A nanobody against an archaeal PRC-barrel protein

The starting design is a nanobody that sets all three of its CDR loops, along with part of its framework, against a PRC-barrel domain-containing protein from Archaea. Residues are numbered sequentially along each chain, not by an antibody scheme.

Target: MEIRELLDKPVYTLEGDYVGRVIDLVMSGLSISKIIVSYENPHLVPLDINEDKKPLGIPYSWIYGIGDAVILAVFPKFGRES

Starting nanobody: QVQLQESGGGLVQPGGSLRLSCAASGSISRFSVMGWYRQVPGKERELVATIDDPGNTQFADSARGRFTISRGNAKNTVYLQMNNLKPEDTAVYYCWSYDPLDYASDTWGQGTQVTVSS

Predicted complex (target, then binder):
Amino acid sequence: MEIRELLDKPVYTLEGDYVGRVIDLVMSGLSISKIIVSYENPHLVPLDINEDKKPLGIPYSWIYGIGDAVILAVFPKFGRES
Amino acid sequence: QVQLQESGGGLVQPGGSLRLSCAASGSISRFSVMGWYRQVPGKERELVATIDDPGNTQFADSARGRFTISRGNAKNTVYLQMNNLKPEDTAVYYCWSYDPLDYASDTWGQGTQVTVSS
Repeated sequence: MEIRELLDKPVYTLEGDYVGRVIDLVMSGLSISKIIVSYENPHLVPLDINEDKKPLGIPYSWIYGIGDAVILAVFPKFGRES
Repeated sequence: QVQLQESGGGLVQPGGSLRLSCAASGSISRFSVMGWYRQVPGKERELVATIDDPGNTQFADSARGRFTISRGNAKNTVYLQMNNLKPEDTAVYYCWSYDPLDYASDTWGQGTQVTVSS
């Protein structure tokens, strides 16, 4: 897979929650270290913990699979338990 | 910043158990994820297990059902209980901490060797 093919892919958790879209990549040498995912779902990542609406840095190792979308095997719960 | 120190590695026979500990010093943000990666020589580090600030856990398929991850009362220590160990679990295990809202916050311990051999 070419690295640029990741840009603009939607990102979901295994549970089917939409996280955002890939807007940038962080490299370590020739490998992808992290994907940068737009902050689009305040129900998943509450505004009170991300007041600046910063994009999320998701480690590449948290990715379960990549197709038309990026599916994450790991995504932390930021207080969505209510 | 945060410093991480692992302990508890060693040599164990197949089917045995080990408990790894990771002590964190410094400030851990409430949005940080802590956990364990492992690395076999010549291969990339692979995720084993994570625990978030509220205590939710997630596991790689290879670890699910055999390993558990927990946090100490003060939240500055994380434990990985490894049961029913197999030779393919042989690796250096690294404690790790990361805040998805701080891209440079990756912090790794120095690693502890786990060897599963008869």

The structures and outcomes described here come from a structural model, and are plausible predictions that no experiment has checked.

CDR3 lies along the target strand that carries G57. Binder Y98 and P100 hydrogen bond to that residue's backbone, L101 and Y103 reach the neighboring target loop at K54 and P55, and D106 forms a salt bridge with target K34. Binder V33, Y37 and W96 gather around the short target helix at S61 and W62. CDR2 follows the target loop from V74 to K77, while F31 in CDR1 rests against target I49 and F78.

Each round makes one or more substitutions in the reference, the best design so far, which at first is the starting nanobody.

Round 1 changes F to G at position 31, and is predicted to strengthen binding. The phenylalanine lay against target I49 and F78, whereas glycine only grazes F78. Next door, binder R30 gains a salt bridge with target D48, so removing the ring may let CDR1 settle into a better position. This design becomes the reference.

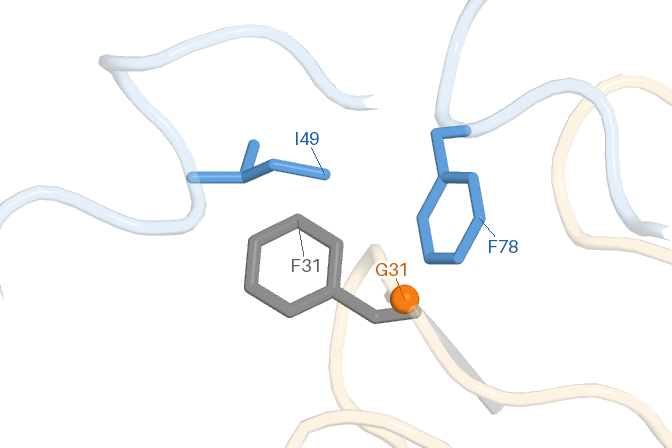
F to G at position 31 near target I49 and F78, with the old side chain in gray, the new one in orange and target residues in blue. In every panel, a dashed line is a polar contact in that particular model; some don't hold up in repeat predictions, and the text doesn't count them.

Round 2, Y to W at position 98, underperforms in silico. Tryptophan keeps the hydrogen bond to the target G57 backbone, but leaves target K34 and reaches toward W62, P76 and F78. Binder V33 loses touch with target W62, which suggests that the larger ring displaces its neighbors. Y98 stays.

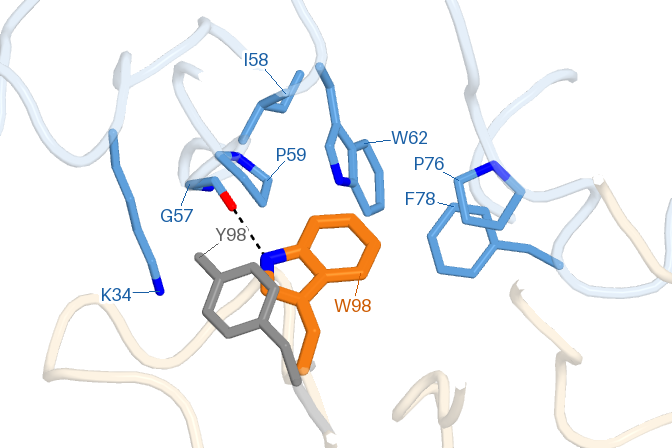
Y to W at position 98, with target K34, G57, P59, W62, P76 and F78.

Round 3 combines N to D at position 56, Q to N at position 58 and D to E at position 106, and leaves predicted binding about the same. Binder D56 gives up contact with target S82 and forms a salt bridge with K77. Binder N58 still meets target V74, and E106 still pairs with target K34. These conservative substitutions seem tolerated as a set, but none is kept.

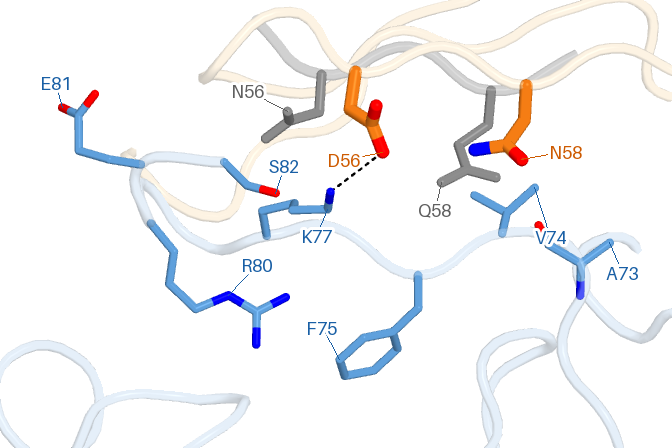
N to D at position 56 and Q to N at position 58, with target V74, K77 and S82.

Round 4 brings R to V at position 30, P to A at position 100 and Y to F at position 103. Together they are predicted to weaken binding. Valine cannot make the salt bridge to target D48, and alanine keeps the backbone bond to target G57 but loses proline's contacts with W62 and F78. Phenylalanine preserves the tyrosine's contacts. The first two look the likelier causes, though neither is isolated, and the reference stands.

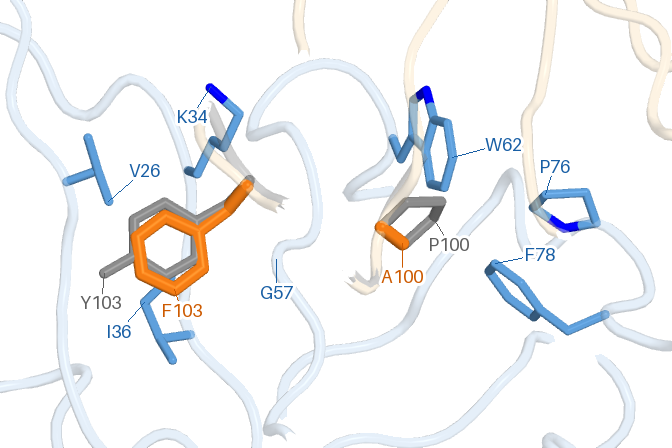
Y to F at position 103 and P to A at position 100, with target V26, K34, I36, G57, W62 and F78.

Round 5 pairs Y to F at position 103 with D to V at position 106, and is predicted to impair binding severely. The model cannot place this nanobody reliably, so there are no new contacts to read. Valine removes the charge that paired with target K34, a plausible cause that cannot be separated from the loss of the tyrosine hydroxyl. Both substitutions are dropped.

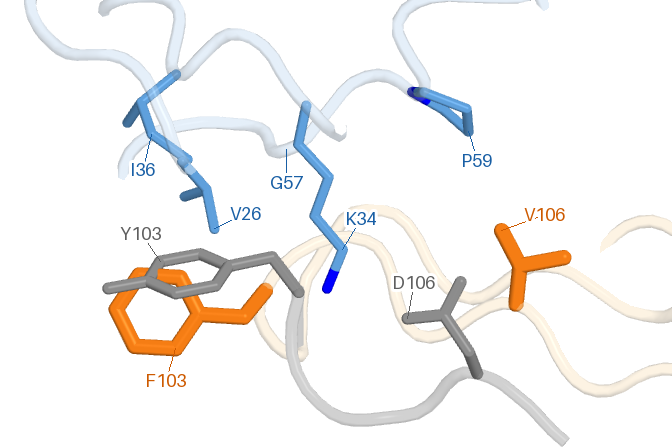
Y to F at position 103 and D to V at position 106, with target V26, K34 and I36.

In round 6, P to Y at position 54 performs much like the reference in silico. Proline touched target G79, while tyrosine lies against K77 and E81 in the same loop. This part of the target apparently has room for a ring without rewarding it, and proline remains.

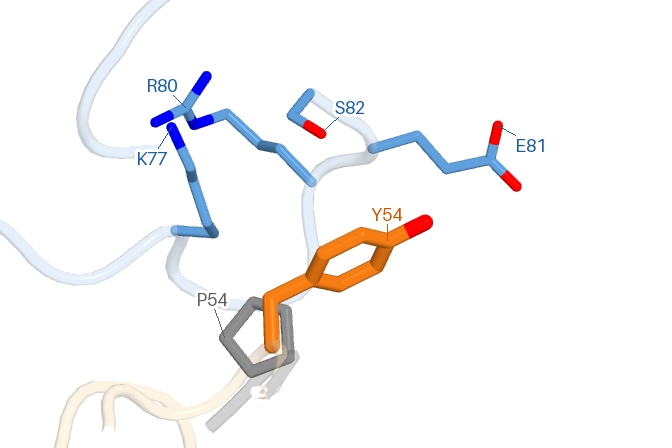
P to Y at position 54, with the old binder laid onto the new pose, near target K77, R80 and E81.

Round 7 changes D to S at position 52 and P to L at position 100, and the pair outperforms the reference in silico. Serine keeps the hydrogen bond to the target K77 backbone and adds contact with F78. Leucine keeps the backbone bond to target G57 and lies against F75 and F78, in place of W62 and F78. A flexible hydrophobic side chain may fit these aromatic rings well, and a small neutral one may suit the edge of the patch better than a charge. The two share the credit, and both enter the reference.

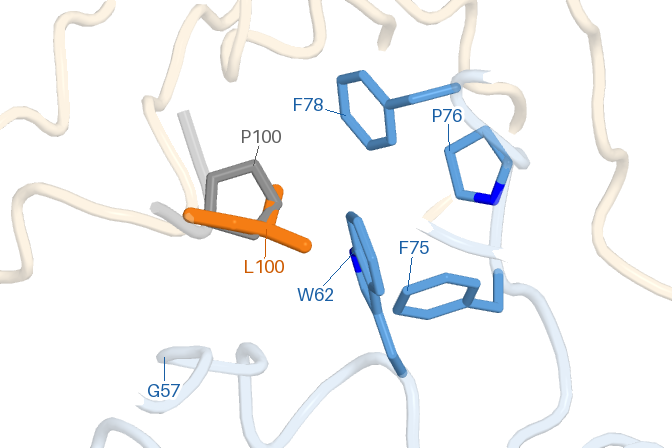
P to L at position 100, with target G57, W62, F75 and F78.

Round 8, D to R at position 106, is predicted to weaken binding sharply. The salt bridge with target K34 gives way to two positive charges close together. Because this substitution comes alone, it is good evidence that the charge here matters to the prediction. The aspartate stays.

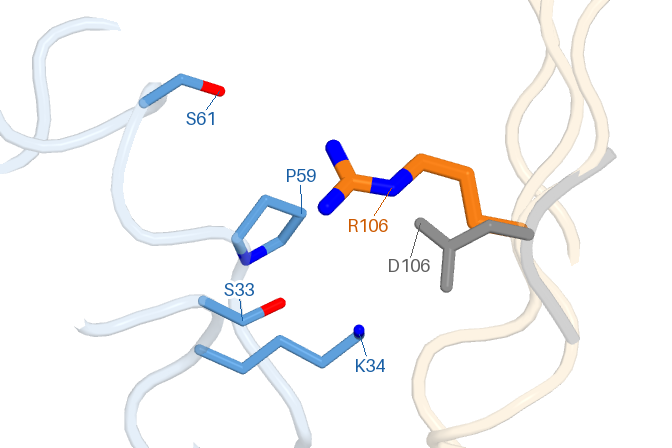
D to R at position 106, beside target K34.

With P to L at position 54, round 9 underperforms in silico. In the current reference proline touches target F78, but leucine meets G79 instead, and binder T50, S52 and Q58 all lose contact with target P76. CDR2 seems to sit less snugly. Since tyrosine was tolerated earlier, size alone is an unlikely explanation. The reference is unchanged.

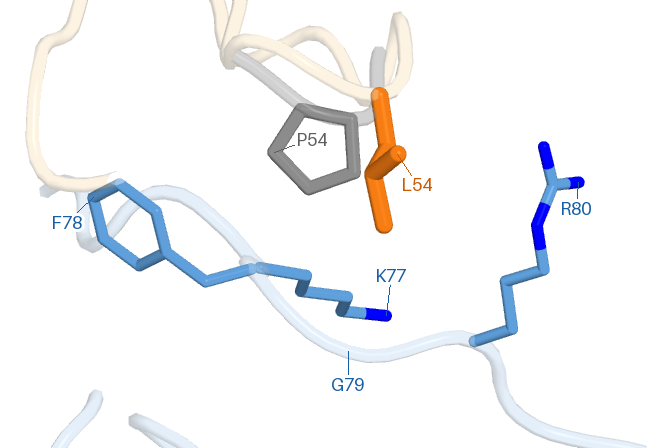
P to L at position 54, with target K77, F78 and G79.

Round 10 makes G to M at position 31, S to I at position 52 and L to A at position 101, and is predicted to impair binding greatly. Methionine gains contacts with target V45, I49, N50 and F78. However, isoleucine has no hydroxyl and loses the hydrogen bond to the target K77 backbone, while the alanine loses target I49, N50 and the backbone bond to K54. Added hydrophobic contact does not appear to offset these losses, and the set is discarded.

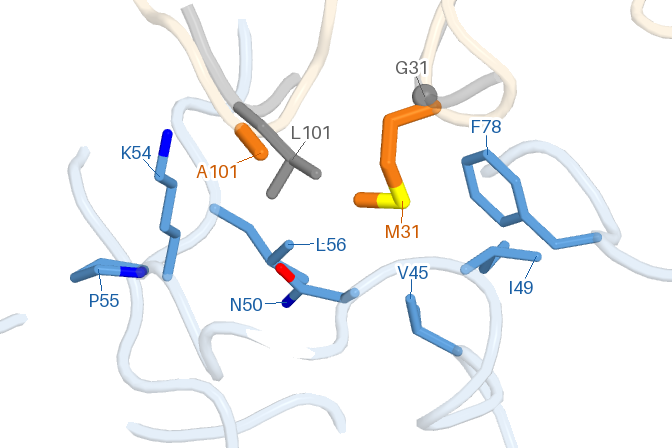
L to A at position 101 and G to M at position 31, with target V45, I49, N50, K54 and F78.

Round 11 returns G to F at position 31, which is predicted to weaken binding. The ring rests on target I49, but binder T50 loses target W62 and P76, and binder S52 also loses P76. As in round 1, glycine is favored over phenylalanine, perhaps because the ring shifts how the neighboring loops sit. G31 is retained.

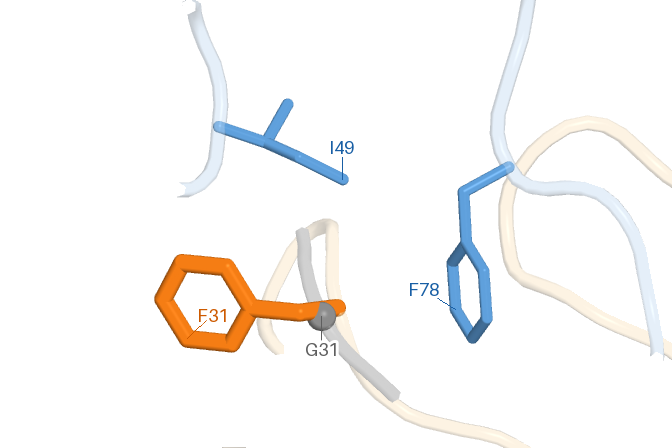
G to F at position 31, with target I49 and F78.

Round 12, L to G at position 101, underperforms by a wide margin in silico. Leucine lay against target I49 and N50, with its backbone bonded to K54. Glycine only brushes that loop and loses the bond. The side chain probably both covers the target surface and steadies the tip of CDR3, and L101 stays.

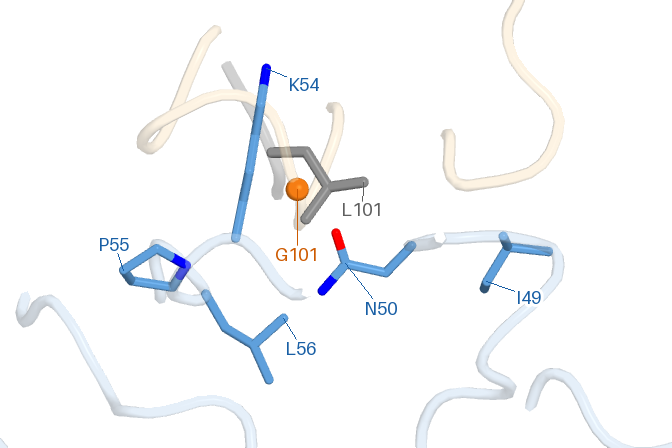
L to G at position 101, with target I49, N50, K54 and P55.

In round 13, G to R at position 31 has no clear effect on predicted binding. Arginine touches target I49, while binder R30 loses its own contact with that residue. Position 31 can therefore hold a long side chain, and the trouble with phenylalanine may be its rigid shape. The reference keeps glycine.

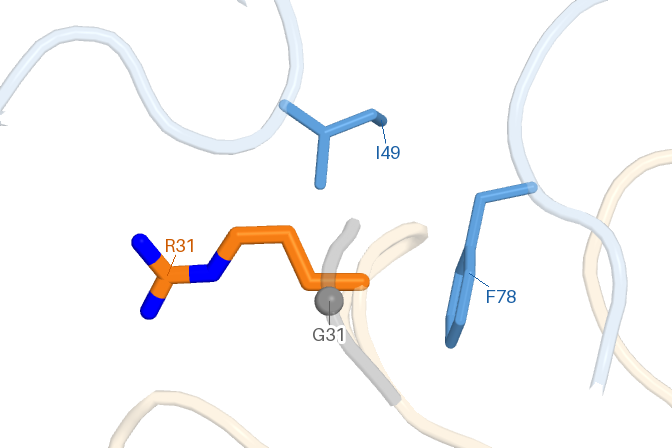
G to R at position 31, with target I49 and F78.

Round 14 changes Q to L at position 58 and is predicted to impair binding. Both side chains meet target V74, F75 and P76, and the only contact lost is between binder T50 and target W62, so the contacts explain little. A polar amide may suit this spot, which would fit the tolerance of asparagine in round 3. Q58 remains.

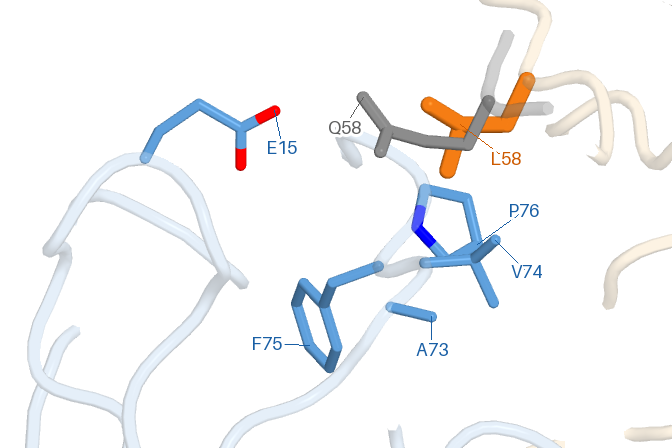
Q to L at position 58, with target V74, F75 and P76.

Round 15 combines S to I at position 52, L to A at position 101 and D to E at position 106, and heavily underperforms in silico. Glutamate preserves the salt bridge to target K34. As in round 10, the hydrogen bonds to target K77 and K54 disappear, and position 101 no longer reaches target I49. The two substitutions common to both rounds are the likely cause, and nothing is carried forward.

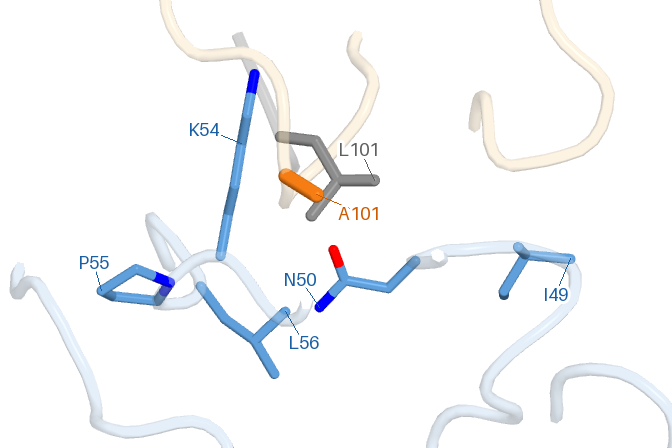
L to A at position 101, with target I49, N50 and K54.

Round 16 changes P to V at position 54, G to S at position 55 and N to D at position 56, and is predicted to improve binding. Valine keeps target F78 and adds G79 and E81. Position 55 makes no lasting contact before or after. Aspartate loses a hydrogen bond to the target G79 backbone but keeps the one to K77, whose positive charge may also suit it. The CDR2 turn may fit the target loop better as a whole, though no single substitution can be credited. All three join the reference.

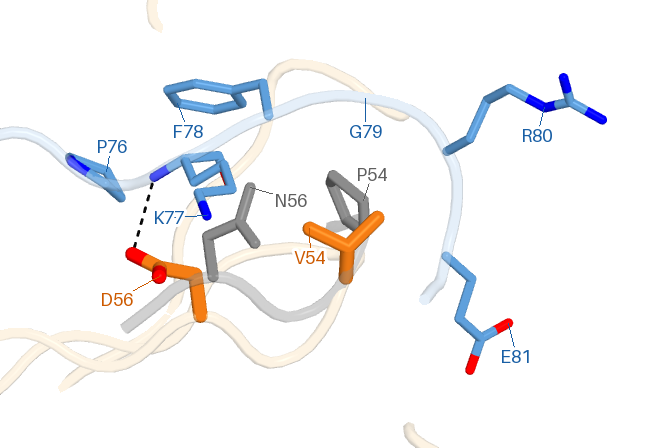
P to V at position 54 and N to D at position 56, with target K77, F78, G79 and E81.

Round 17, V to I at position 54 with D to S at position 106, is predicted to weaken binding considerably. Isoleucine stays on the same target loop, touching K77 through R80, but serine has no stable partner and the salt bridge to target K34 is gone. Rounds 5 and 8 make the missing charge the main suspect, although isoleucine may contribute. The reference holds.

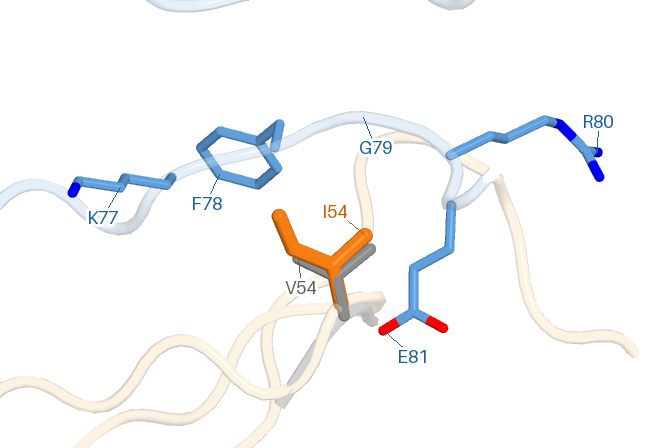
V to I at position 54, with target K77, F78, G79 and R80.

Round 18 pairs V to L at position 33 with W to F at position 96, and underperforms in silico. Leucine keeps target W62 and F78 but loses P76. Phenylalanine makes no consistent contact where tryptophan met target P59 and W62, probably because the smaller ring falls short. Either loss could matter, and neither substitution is kept.

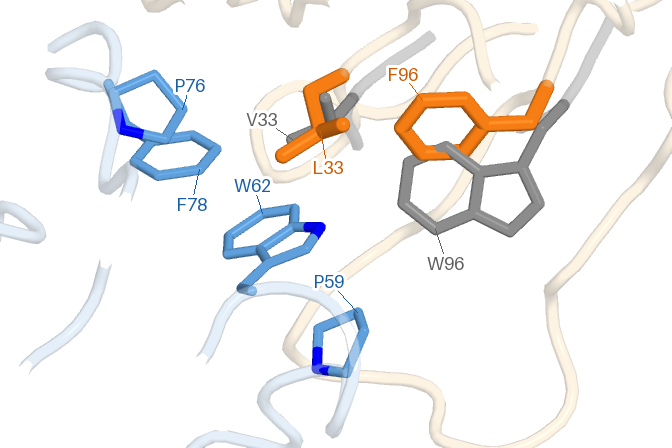
V to L at position 33 and W to F at position 96, with target P59, W62, P76 and F78.

Round 19 applies Y to W at position 98 to the current reference, and is predicted to impair binding severely. Again the ring leaves target K34 for W62 and F78 while keeping its bond to G57. Binder V33 and T50 lose target W62, and binder R30 loses its salt bridge with target D48. Tryptophan seems to crowd a patch that other residues already cover, so Y98 stays.

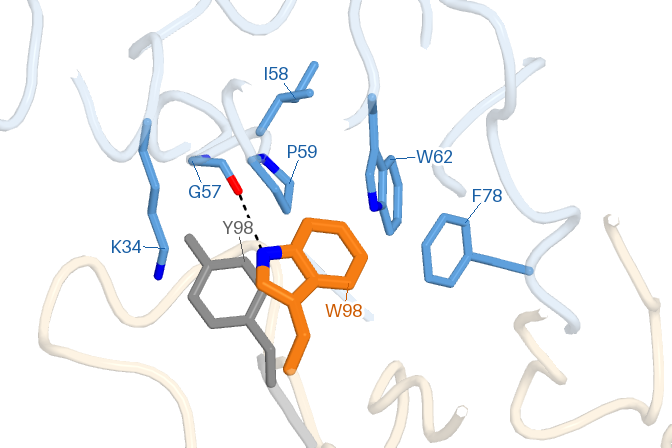
Y to W at position 98, with target K34, G57, P59, W62 and F78.

The best design overall is the reference from round 16. It far outperforms the start in silico, and the model is confident about its interface. Relative to the start it carries G31, S52, V54, S55, D56 and L100.

Final nanobody: QVQLQESGGGLVQPGGSLRLSCAASGSISRGSVMGWYRQVPGKERELVATISDVSDTQFADSARGRFTISRGNAKNTVYLQMNNLKPEDTAVYYCWSYDLLDYASDTWGQGTQVTVSS

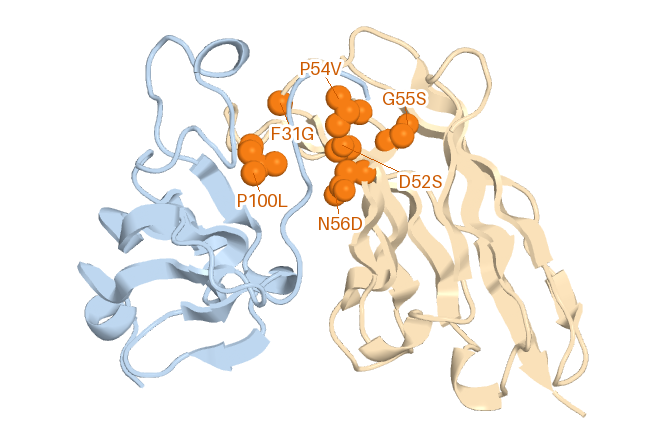
The final complex, with the target in pale blue, the binder in pale orange and side chains that differ from the start as orange spheres.

Against this target, the predictions favor a CDR3 that hydrogen bonds to the backbone at target G57 and K54 and backs those bonds with well-fitted side chains. Single substitutions give the clearest guidance. Binder position 106 wants a negative charge facing target K34, position 101 wants leucine's bulk against target I49 and N50, and position 98 prefers tyrosine to tryptophan. Glycine does well at binder position 31, where arginine is also tolerated, and position 58 prefers glutamine to leucine.

The combined rounds suggest, less firmly, covering the target's W62, F75, P76 and F78 with binder V33, W96 and L100, and keeping binder R30 paired with target D48. Along the target loop from K77 to E81, they favor a small hydrogen-bonding residue at binder position 52, followed by valine, serine and aspartate at 54 to 56.

The predictions argue against losing or reversing the charge at binder position 106, trimming the side chain at 101, and placing phenylalanine at 31, leucine at 54 or tryptophan at 98. Extra hydrophobic contact is a poor bargain here when it costs a hydrogen bond or unseats a neighboring residue.